Reshaping a nanobody against 1,4-dihydroxy-6-naphthoate synthase

The starting design was a 118-residue nanobody set against a patch of strands, loops and helices on 1,4-dihydroxy-6-naphthoate synthase from Paenibacillus. Every structure and binding outcome described here was computed, and none was measured.

The target sequence, which may be one domain of the enzyme: MVKPNLFCKVFIDTEIHQDELLHLINSEISGEVNKLEITNSTLIIEIRKNVEFDSVRSENLSDGFLFYKYYLEIEPFSEVVERDYIKAVADLLKKLWESNIGAVAACDFEDLLPRNSR

The starting nanobody: EVQLVESGGGLVQAGGSLRLSCAASGSIAGSYLMRWYRQAPGKQRELVASISRDGSTDYVDSVKGRFTISRDNAENTLYLQMNSLKPEDTAVYYCWDFSLADRGKIYWGQGTQVTVSS

The predicted pose of the binder on its target:
Amino acid sequence: MVKPNLFCKVFIDTEIHQDELLHLINSEISGEVNKLEITNSTLIIEIRKNVEFDSVRSENLSDGFLFYKYYLEIEPFSEVVERDYIKAVADLLKKLWESNIGAVAACDFEDLLPRNSR
Amino acid sequence: EVQLVESGGGLVQAGGSLRLSCAASGSIAGSYLMRWYRQAPGKQRELVASISRDGSTDYVDSVKGRFTISRDNAENTLYLQMNSLKPEDTAVYYCWDFSLADRGKIYWGQGTQVTVSS
């Protein structure tokens, strides 16, 4: 039996500044901020600039997300219940989309996350 | 750490076929997305073909119907079957792996030369 990998990488398409993105994310999760890392009782989130950022290639339909300006590295805090962690990731995605920020999650549990197209 | 090693390149006449292999030093079962890229002299590296974790494939228009990407998780190998080769296909071909098992790191192979003569 292979344990599920709970690491989640979320590619972020936005024109807002990195500090503003940090504030927006923390408005949802209300965590402790240390530089570009946010931690609450459920999640650890780190914001990273994507070294592959390319504003022209990010418009490609099938793989543009790989060229988005930022990405998040998300993992569970401590020994949280798996269902609670996945729900928190899902809620964050919904918040980002409601804020008109493109977000594409790459993780082993993506089938349990909300999606726009099916 | 994952190492990707391409093989199967070479010199072939137009209309011929080649099969490229990309051997991974670790398991590719946890790869989110694997790809082939190519770079012709004086040009930017471009996407050729993609295969997702669920087996879905995608191709650039110039190779559709001629190239087939596949992978063998048991052998940790990615393949590119190239048929009906044209001089325009001449390039260095690179293997690419998006590994969720390694915190979403992206790995590149060293490349294999394909030369298609008229």

Residues are numbered sequentially along each chain, not by an antibody scheme. The binder's third binding loop, CDR3, laid Trp96, Phe98 and Leu100 across a largely hydrophobic target surface that included Phe11, Leu66 and Ala106. Around it, binder arginines at 35, 53 and 103 formed salt bridges with acidic target residues. Each variant was made from the current lead, the best design up to that point, and compared with it.

The first swap was Arg35 to Ser in CDR1, where the arginine had paired with the target's Asp63. With it made, binding was predicted to be better, and the variant became the current lead. Ser35 had no steady contact in this model, but binder Leu47 now rested against Asp63. The long arginine may have cost more in crowding than its salt bridge repaid.

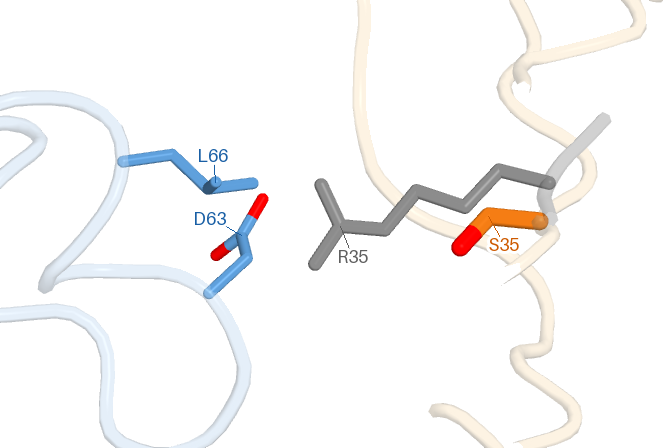
Arg35 to Ser, with the old side chain in gray, the new one in orange, and target residues Asp63 and Leu66 in blue. Each close-up shows one of several predicted models, with close polar atoms joined by dashes; only those that persist from model to model count as bonds in the text.

Next came Arg103 to Thr in CDR3. This arginine lay against the target's Phe7 and formed salt bridges with its Glu73 and Glu75. With threonine introduced, predicted affinity fell sharply. The nanobody could no longer be placed with confidence, which could reflect either the lost charge or the shorter, branched side chain.

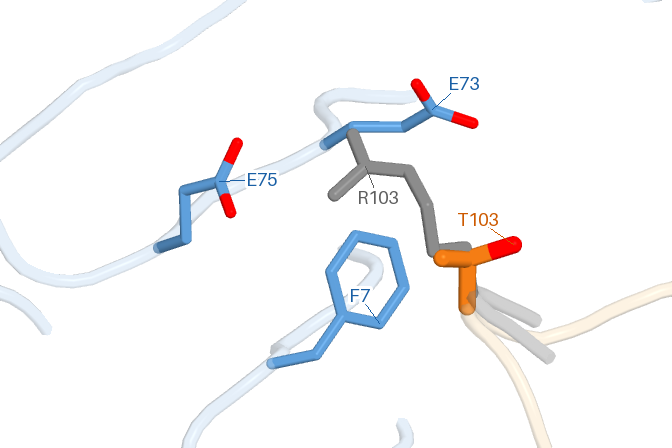
Arg103 to Thr beside target Phe7, Glu73 and Glu75.

Arg103 to Val replaced the same arginine, with its aromatic neighbor and acidic partners. According to the model, this likely diminished binding greatly, and again no reliable pose emerged. Valine and threonine both branch at the beta carbon, next to the backbone, a shape that may suit this part of the loop poorly.

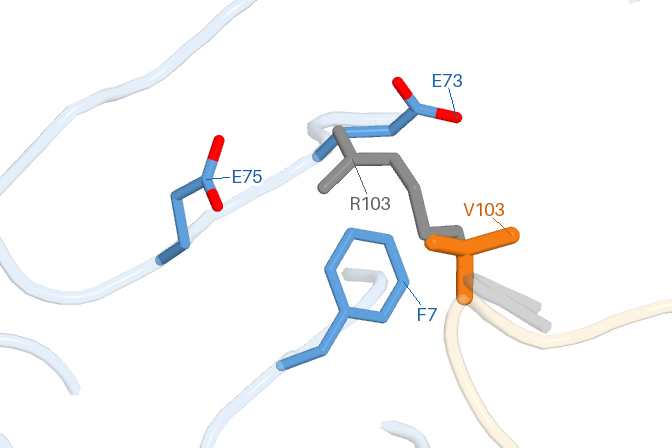
Arg103 to Val beside target Phe7, Glu73 and Glu75.

The following variant combined Ser35 to Arg with two CDR2 swaps, Ser52 to Phe and Asp54 to Ser. None of the outgoing residues had a steady hold on the target. Together, the swaps made the nanobody a far worse binder in the prediction. Arg35 regained its salt bridge to target Asp63 and Phe52 met target Phe65, but binder Tyr37 and Leu47 lost their contacts with Asp63, and binder Asp58 came near that like charge. Disruption around Asp63 is a plausible cause, though no single swap can be blamed.

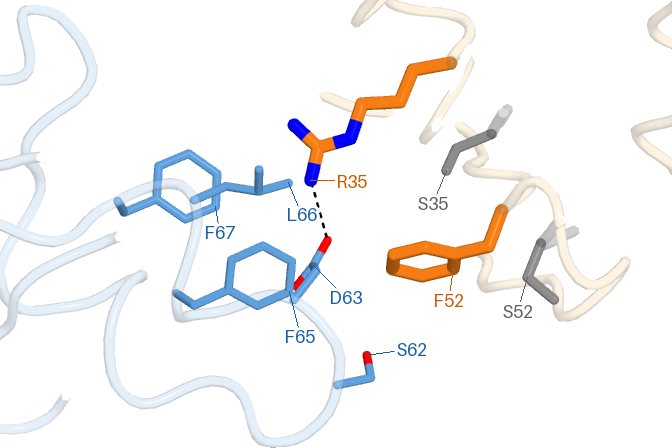
Ser35 to Arg and Ser52 to Phe, with target Ser62, Asp63, Phe65, Leu66 and Phe67.

Another variant joined Asp58 to Glu, Trp96 to Phe and Arg103 to Asn. Asp58 had hydrogen-bonded to target Ser62, Trp96 had leaned on target Leu66, and Arg103 had held the target's Phe7, Glu73 and Glu75. There was reason to expect stronger binding from this set, and all three swaps entered the current lead. Glu58 lay against Ser62, Phe96 reached target Phe67 as well as Leu66, and Asn103 kept the Phe7 contact. Binder Leu33, Tyr37 and Leu47 gained contacts with target Asp63, Phe67 and Asn60 respectively, while binder Leu100 lost a backbone hydrogen bond to target Asn5. A closer overall fit may explain the gain. The credit cannot be divided, but the salt bridges at 103 were evidently dispensable in this combination.

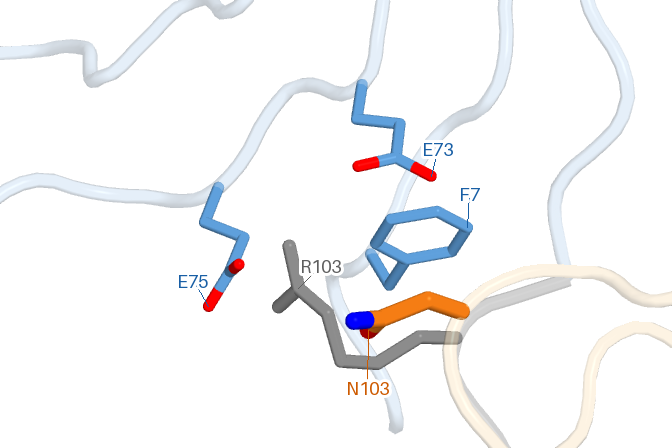
Arg103 to Asn beside target Phe7, Glu73 and Glu75.

Ser35 to Met, Ser50 to Ile and Asn103 to Ile were then tried together. In the current lead, Ser35 hydrogen-bonded to target Asp63, Ser50 grazed target Ser62 and Asp63, and Asn103 touched target Phe7. With these applied, modelled binding was much reduced, and the pose became uncertain. Bulk near Asp63 and another beta-branched residue at 103 were both reasonable suspects.

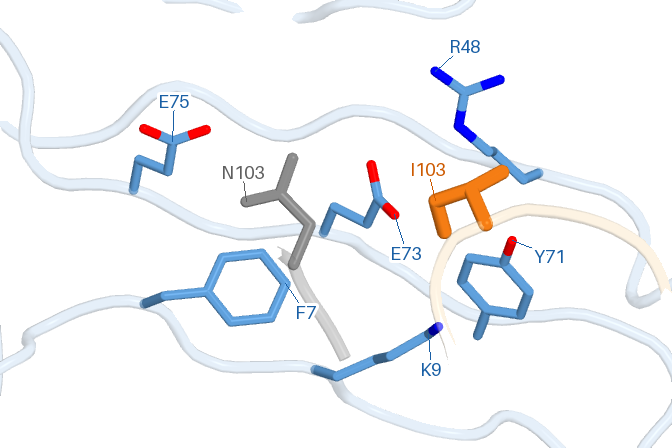
Asn103 to Ile, laid onto the earlier design's pose, among target residues including Phe7, Glu73 and Glu75.

Leu100 to Ile altered a CDR3 residue that sat against the target's Ala106 and Cys107. With this swap, binding was predicted to be poorer. Isoleucine touched the same residues, so the contacts do not explain the loss, though its different branching may have fitted less comfortably.

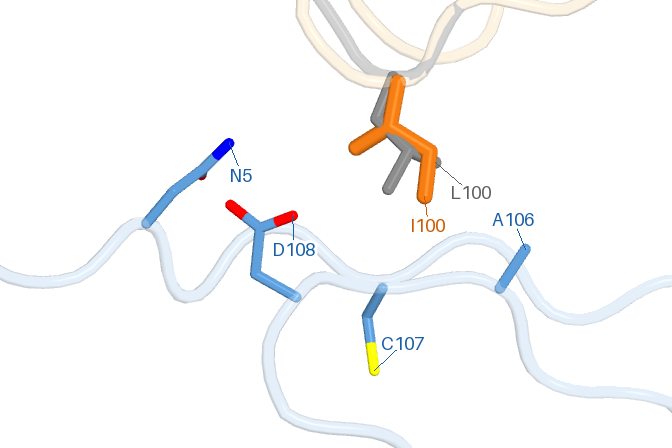
Leu100 to Ile, with target Asn5, Ala106, Cys107 and Asp108.

Leu100 to Phe put an aromatic ring in the same spot over target Ala106 and Cys107. Once it was introduced, computed affinity dropped steeply. The ring kept both contacts and extended to target Asp108. It may have been too large for the site, or unwelcome beside a charged group that prefers water or a polar partner.

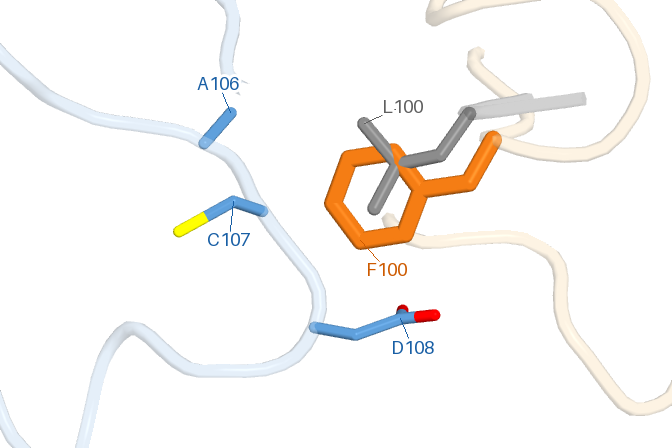
Leu100 to Phe, with target Ala106, Cys107 and Asp108.

Gly104 to Trp changed a CDR3 residue whose backbone hydrogen-bonded to target Lys9. The model indicated that this likely weakened binding. Tryptophan kept that bond, added one to the backbone of target Ala106 and spread over the target's Asn5, Phe7, Lys9, Ala106 and Cys107. Binder Asn103, however, lost touch with Phe7. The added surface perhaps came at the expense of a loop shape that glycine allowed.

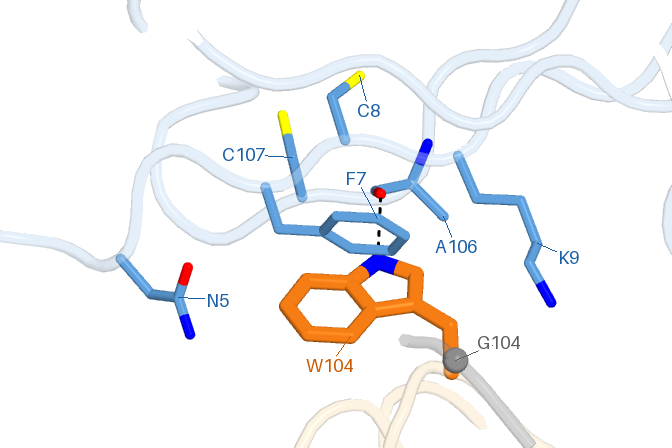
Gly104 to Trp among target residues including Asn5, Phe7, Lys9 and Ala106.

The next variant carried Ser35 to Arg, Leu100 to Ile and Gly104 to Asn. On the target, the serine had engaged Asp63, the leucine Ala106 and Cys107, and the glycine Lys9. The combination was predicted to make the nanobody bind far worse. It gave no trustworthy pose to interpret, although Arg35 and Ile100 had each been the poorer choice in a single-swap comparison.

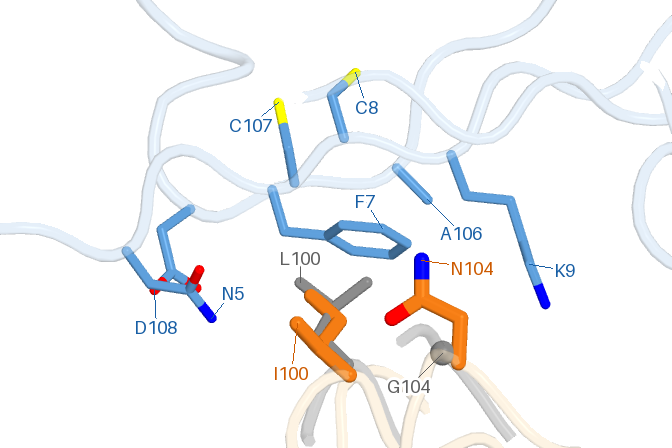
Leu100 to Ile and Gly104 to Asn among target residues including Lys9, Ala106 and Cys107.

Ile106 to Gln replaced a binder side chain in CDR3 that rested on target Glu52. The prediction gave reason to expect weaker binding. Glutamine only brushed the target's Lys9, Phe11, Asn50, Glu52 and Leu66, suggesting that a flexible polar chain settled less firmly here than a compact hydrophobic one.

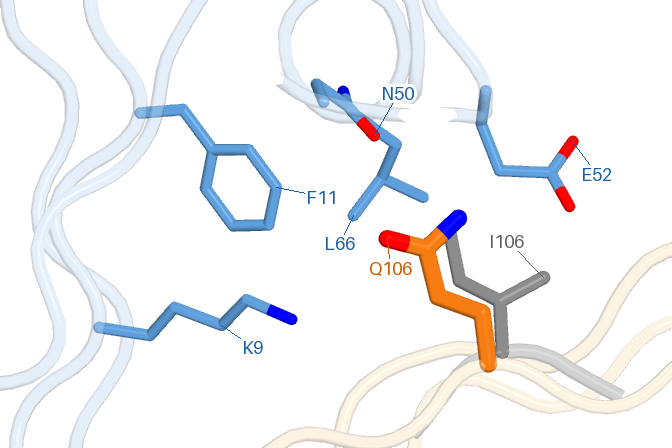
Ile106 to Gln, with target Lys9, Phe11, Asn50, Glu52 and Leu66.

In CDR1, Leu33 to Ile reshaped a residue that touched target Asp63. With it applied, predicted binding was enhanced, and the swap joined the current lead. Ile33 contacted target Ser62 as well as Asp63, and binder Tyr37 gained a hydrogen bond to target Asn60. Since leucine and isoleucine are the same size, the benefit probably came from a shape better matched to this target loop.

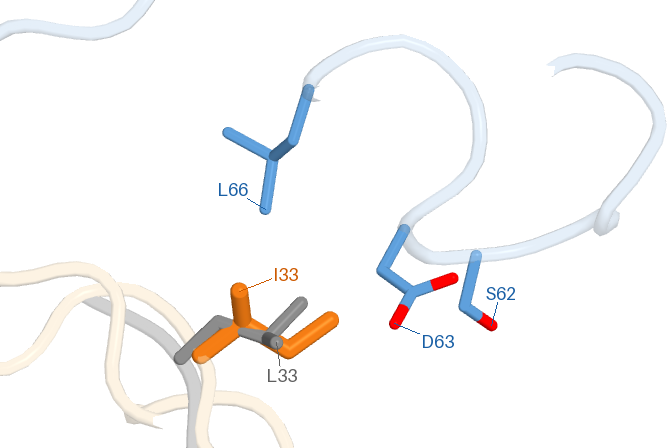
Leu33 to Ile, with target Ser62, Asp63 and Leu66.

Glu58 to Asn, Leu100 to Met and Gly104 to Phe came as a set. Glu58 had been touching target Leu61 and hydrogen-bonding to both the backbone and side chain of target Ser62. Leu100 still met the target's Ala106 and Cys107, and Gly104 its Lys9. With these swaps made, binding was expected to be poorer. Asn58 merely touched Ser62, Met100 shifted to target Asp108, and Phe104 covered the target's Phe7, Lys9, Ala106 and Cys107. Binder Ser50 gained a hydrogen bond to Ser62, while binder Arg53 lost its bond to the Cys107 backbone. The lost bonds may have outweighed the gains, but the swaps' effects cannot be separated.

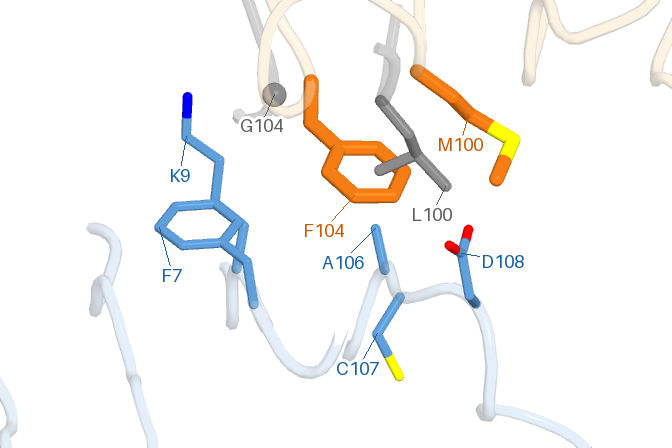
Gly104 to Phe and Leu100 to Met, with target Phe7, Lys9, Ala106, Cys107 and Asp108.

Phe98 to Ile exchanged the CDR3 ring that nestled among the target's Lys9, Phe11, Leu66 and Ala106. With isoleucine in place, predicted affinity fell a long way, and the model found no dependable placement for the nanobody. A smaller, branched side chain probably could not span those residues as the ring had.

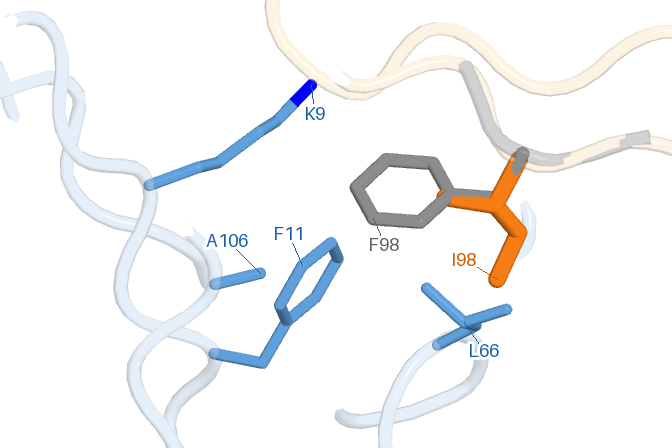
Phe98 to Ile, laid onto the earlier design's pose, with target Lys9, Phe11, Leu66 and Ala106.

Phe96 to Tyr added a hydroxyl to the ring lying against target Leu66 and Phe67. Going by the model, this likely diminished binding severely. The contacts were unchanged and offer no explanation. One possibility is that the hydroxyl was shielded from water without finding a hydrogen-bond partner.

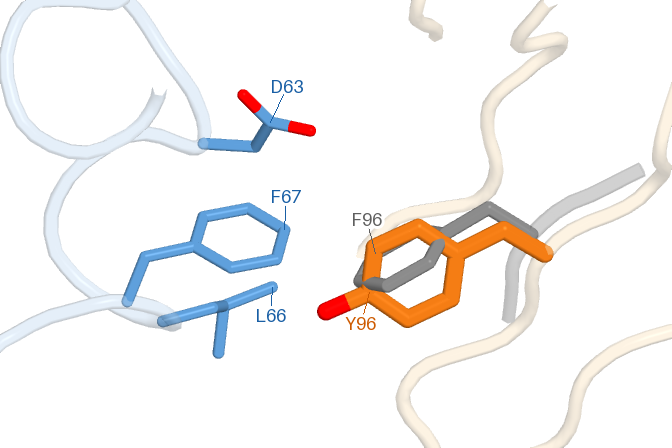
Phe96 to Tyr, with target Asp63, Leu66 and Phe67.

Ser35 to Lys, Leu100 to Thr and Lys105 to Gln were made together. Ser35 had bonded to target Asp63 and Leu100 had covered target Ala106 and Cys107, while Lys105 had no consistent partner. The nanobody was predicted to bind far worse, and its position on the target was unresolved. A long residue at 35 and the loss of leucine at 100 both echoed earlier setbacks, though neither was isolated here.

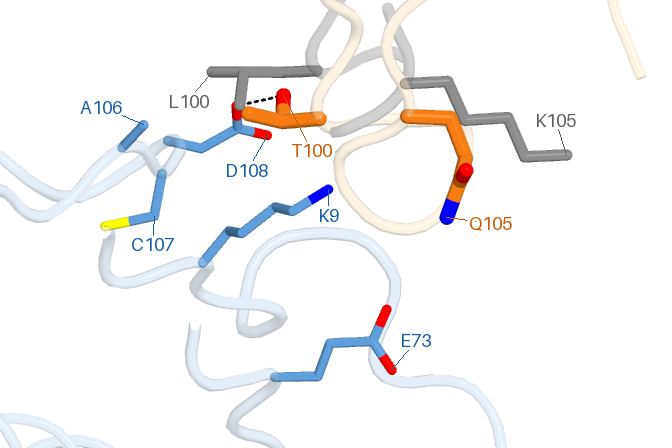
Leu100 to Thr and Lys105 to Gln, with target Lys9, Glu73, Ala106, Cys107 and Asp108.

Ser35 to Leu, on its own, replaced the serine that hydrogen-bonded to target Asp63. There was reason to expect much weaker binding. Leucine touched Asp63 without that bond, binder Ile33 lost target Ser62, and binder Tyr37 lost target Arg57 and Asn60. The extra bulk seems to have pushed its neighbors off the target.

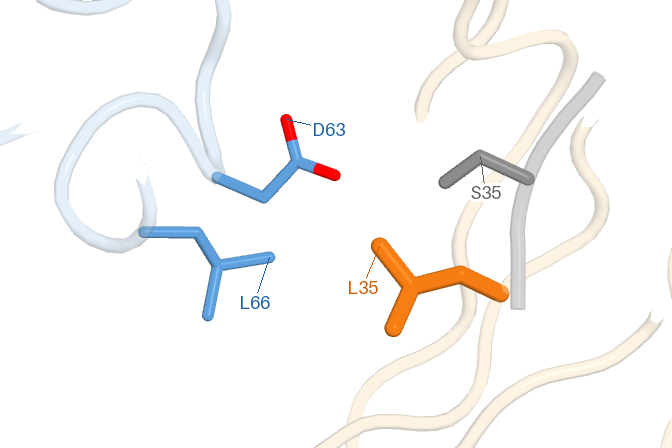
Ser35 to Leu, with target Asp63 and Leu66.

The best design overall was the one completed by Leu33 to Ile, which also carried Arg35 to Ser, Asp58 to Glu, Trp96 to Phe and Arg103 to Asn. It was predicted to bind far better than the starting design, and its interface was modelled with confidence.

Its sequence: EVQLVESGGGLVQAGGSLRLSCAASGSIAGSYIMSWYRQAPGKQRELVASISRDGSTEYVDSVKGRFTISRDNAENTLYLQMNSLKPEDTAVYYCFDFSLADNGKIYWGQGTQVTVSS

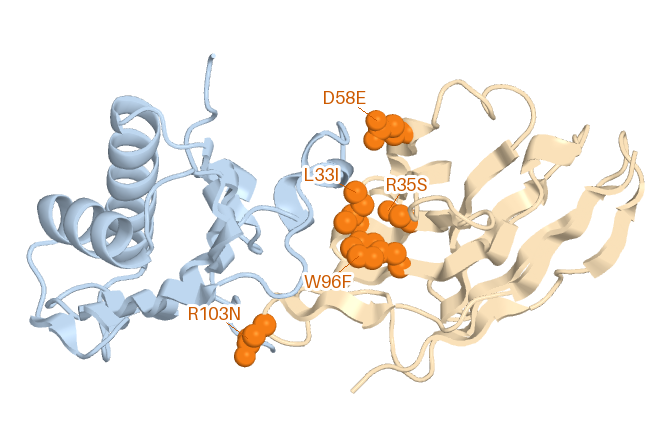
The final complex, with the target in pale blue, the binder in pale orange, and side chains that differ from the start as orange spheres.

For this target, the predictions favor a closely fitted hydrophobic center in CDR3: Phe96 against the target's Leu66 and Phe67, Phe98 among its Lys9, Phe11, Leu66 and Ala106, and Leu100 on its Ala106 and Cys107. Nearby, they favor glycine at binder position 104, with its backbone bonded to target Lys9, and isoleucine at 106, against target Glu52. Asparagine at 103 is compatible with keeping the contact to target Phe7.

Along the target loop from Asn60 to Asp63, they favor a snug, hydrogen-bonded fit, with the binder's small Ser35 accompanied by Ile33, Tyr37 and Glu58. Binder Tyr32, Arg53 and Trp108 add polar links to target Glu110, Asp108 and Glu52 respectively, though these positions were never varied.

The predictions argue against bulk at binder position 35, even with a positive charge to offer Asp63. They also disfavor a hydroxyl on the ring at 96, losing the ring at 98, replacing leucine at 100, beta-branching at 103 and large side chains at 104. Throughout, they favor side chains that fit the available space and preserve their neighbors' contacts over those that simply touch more of the target.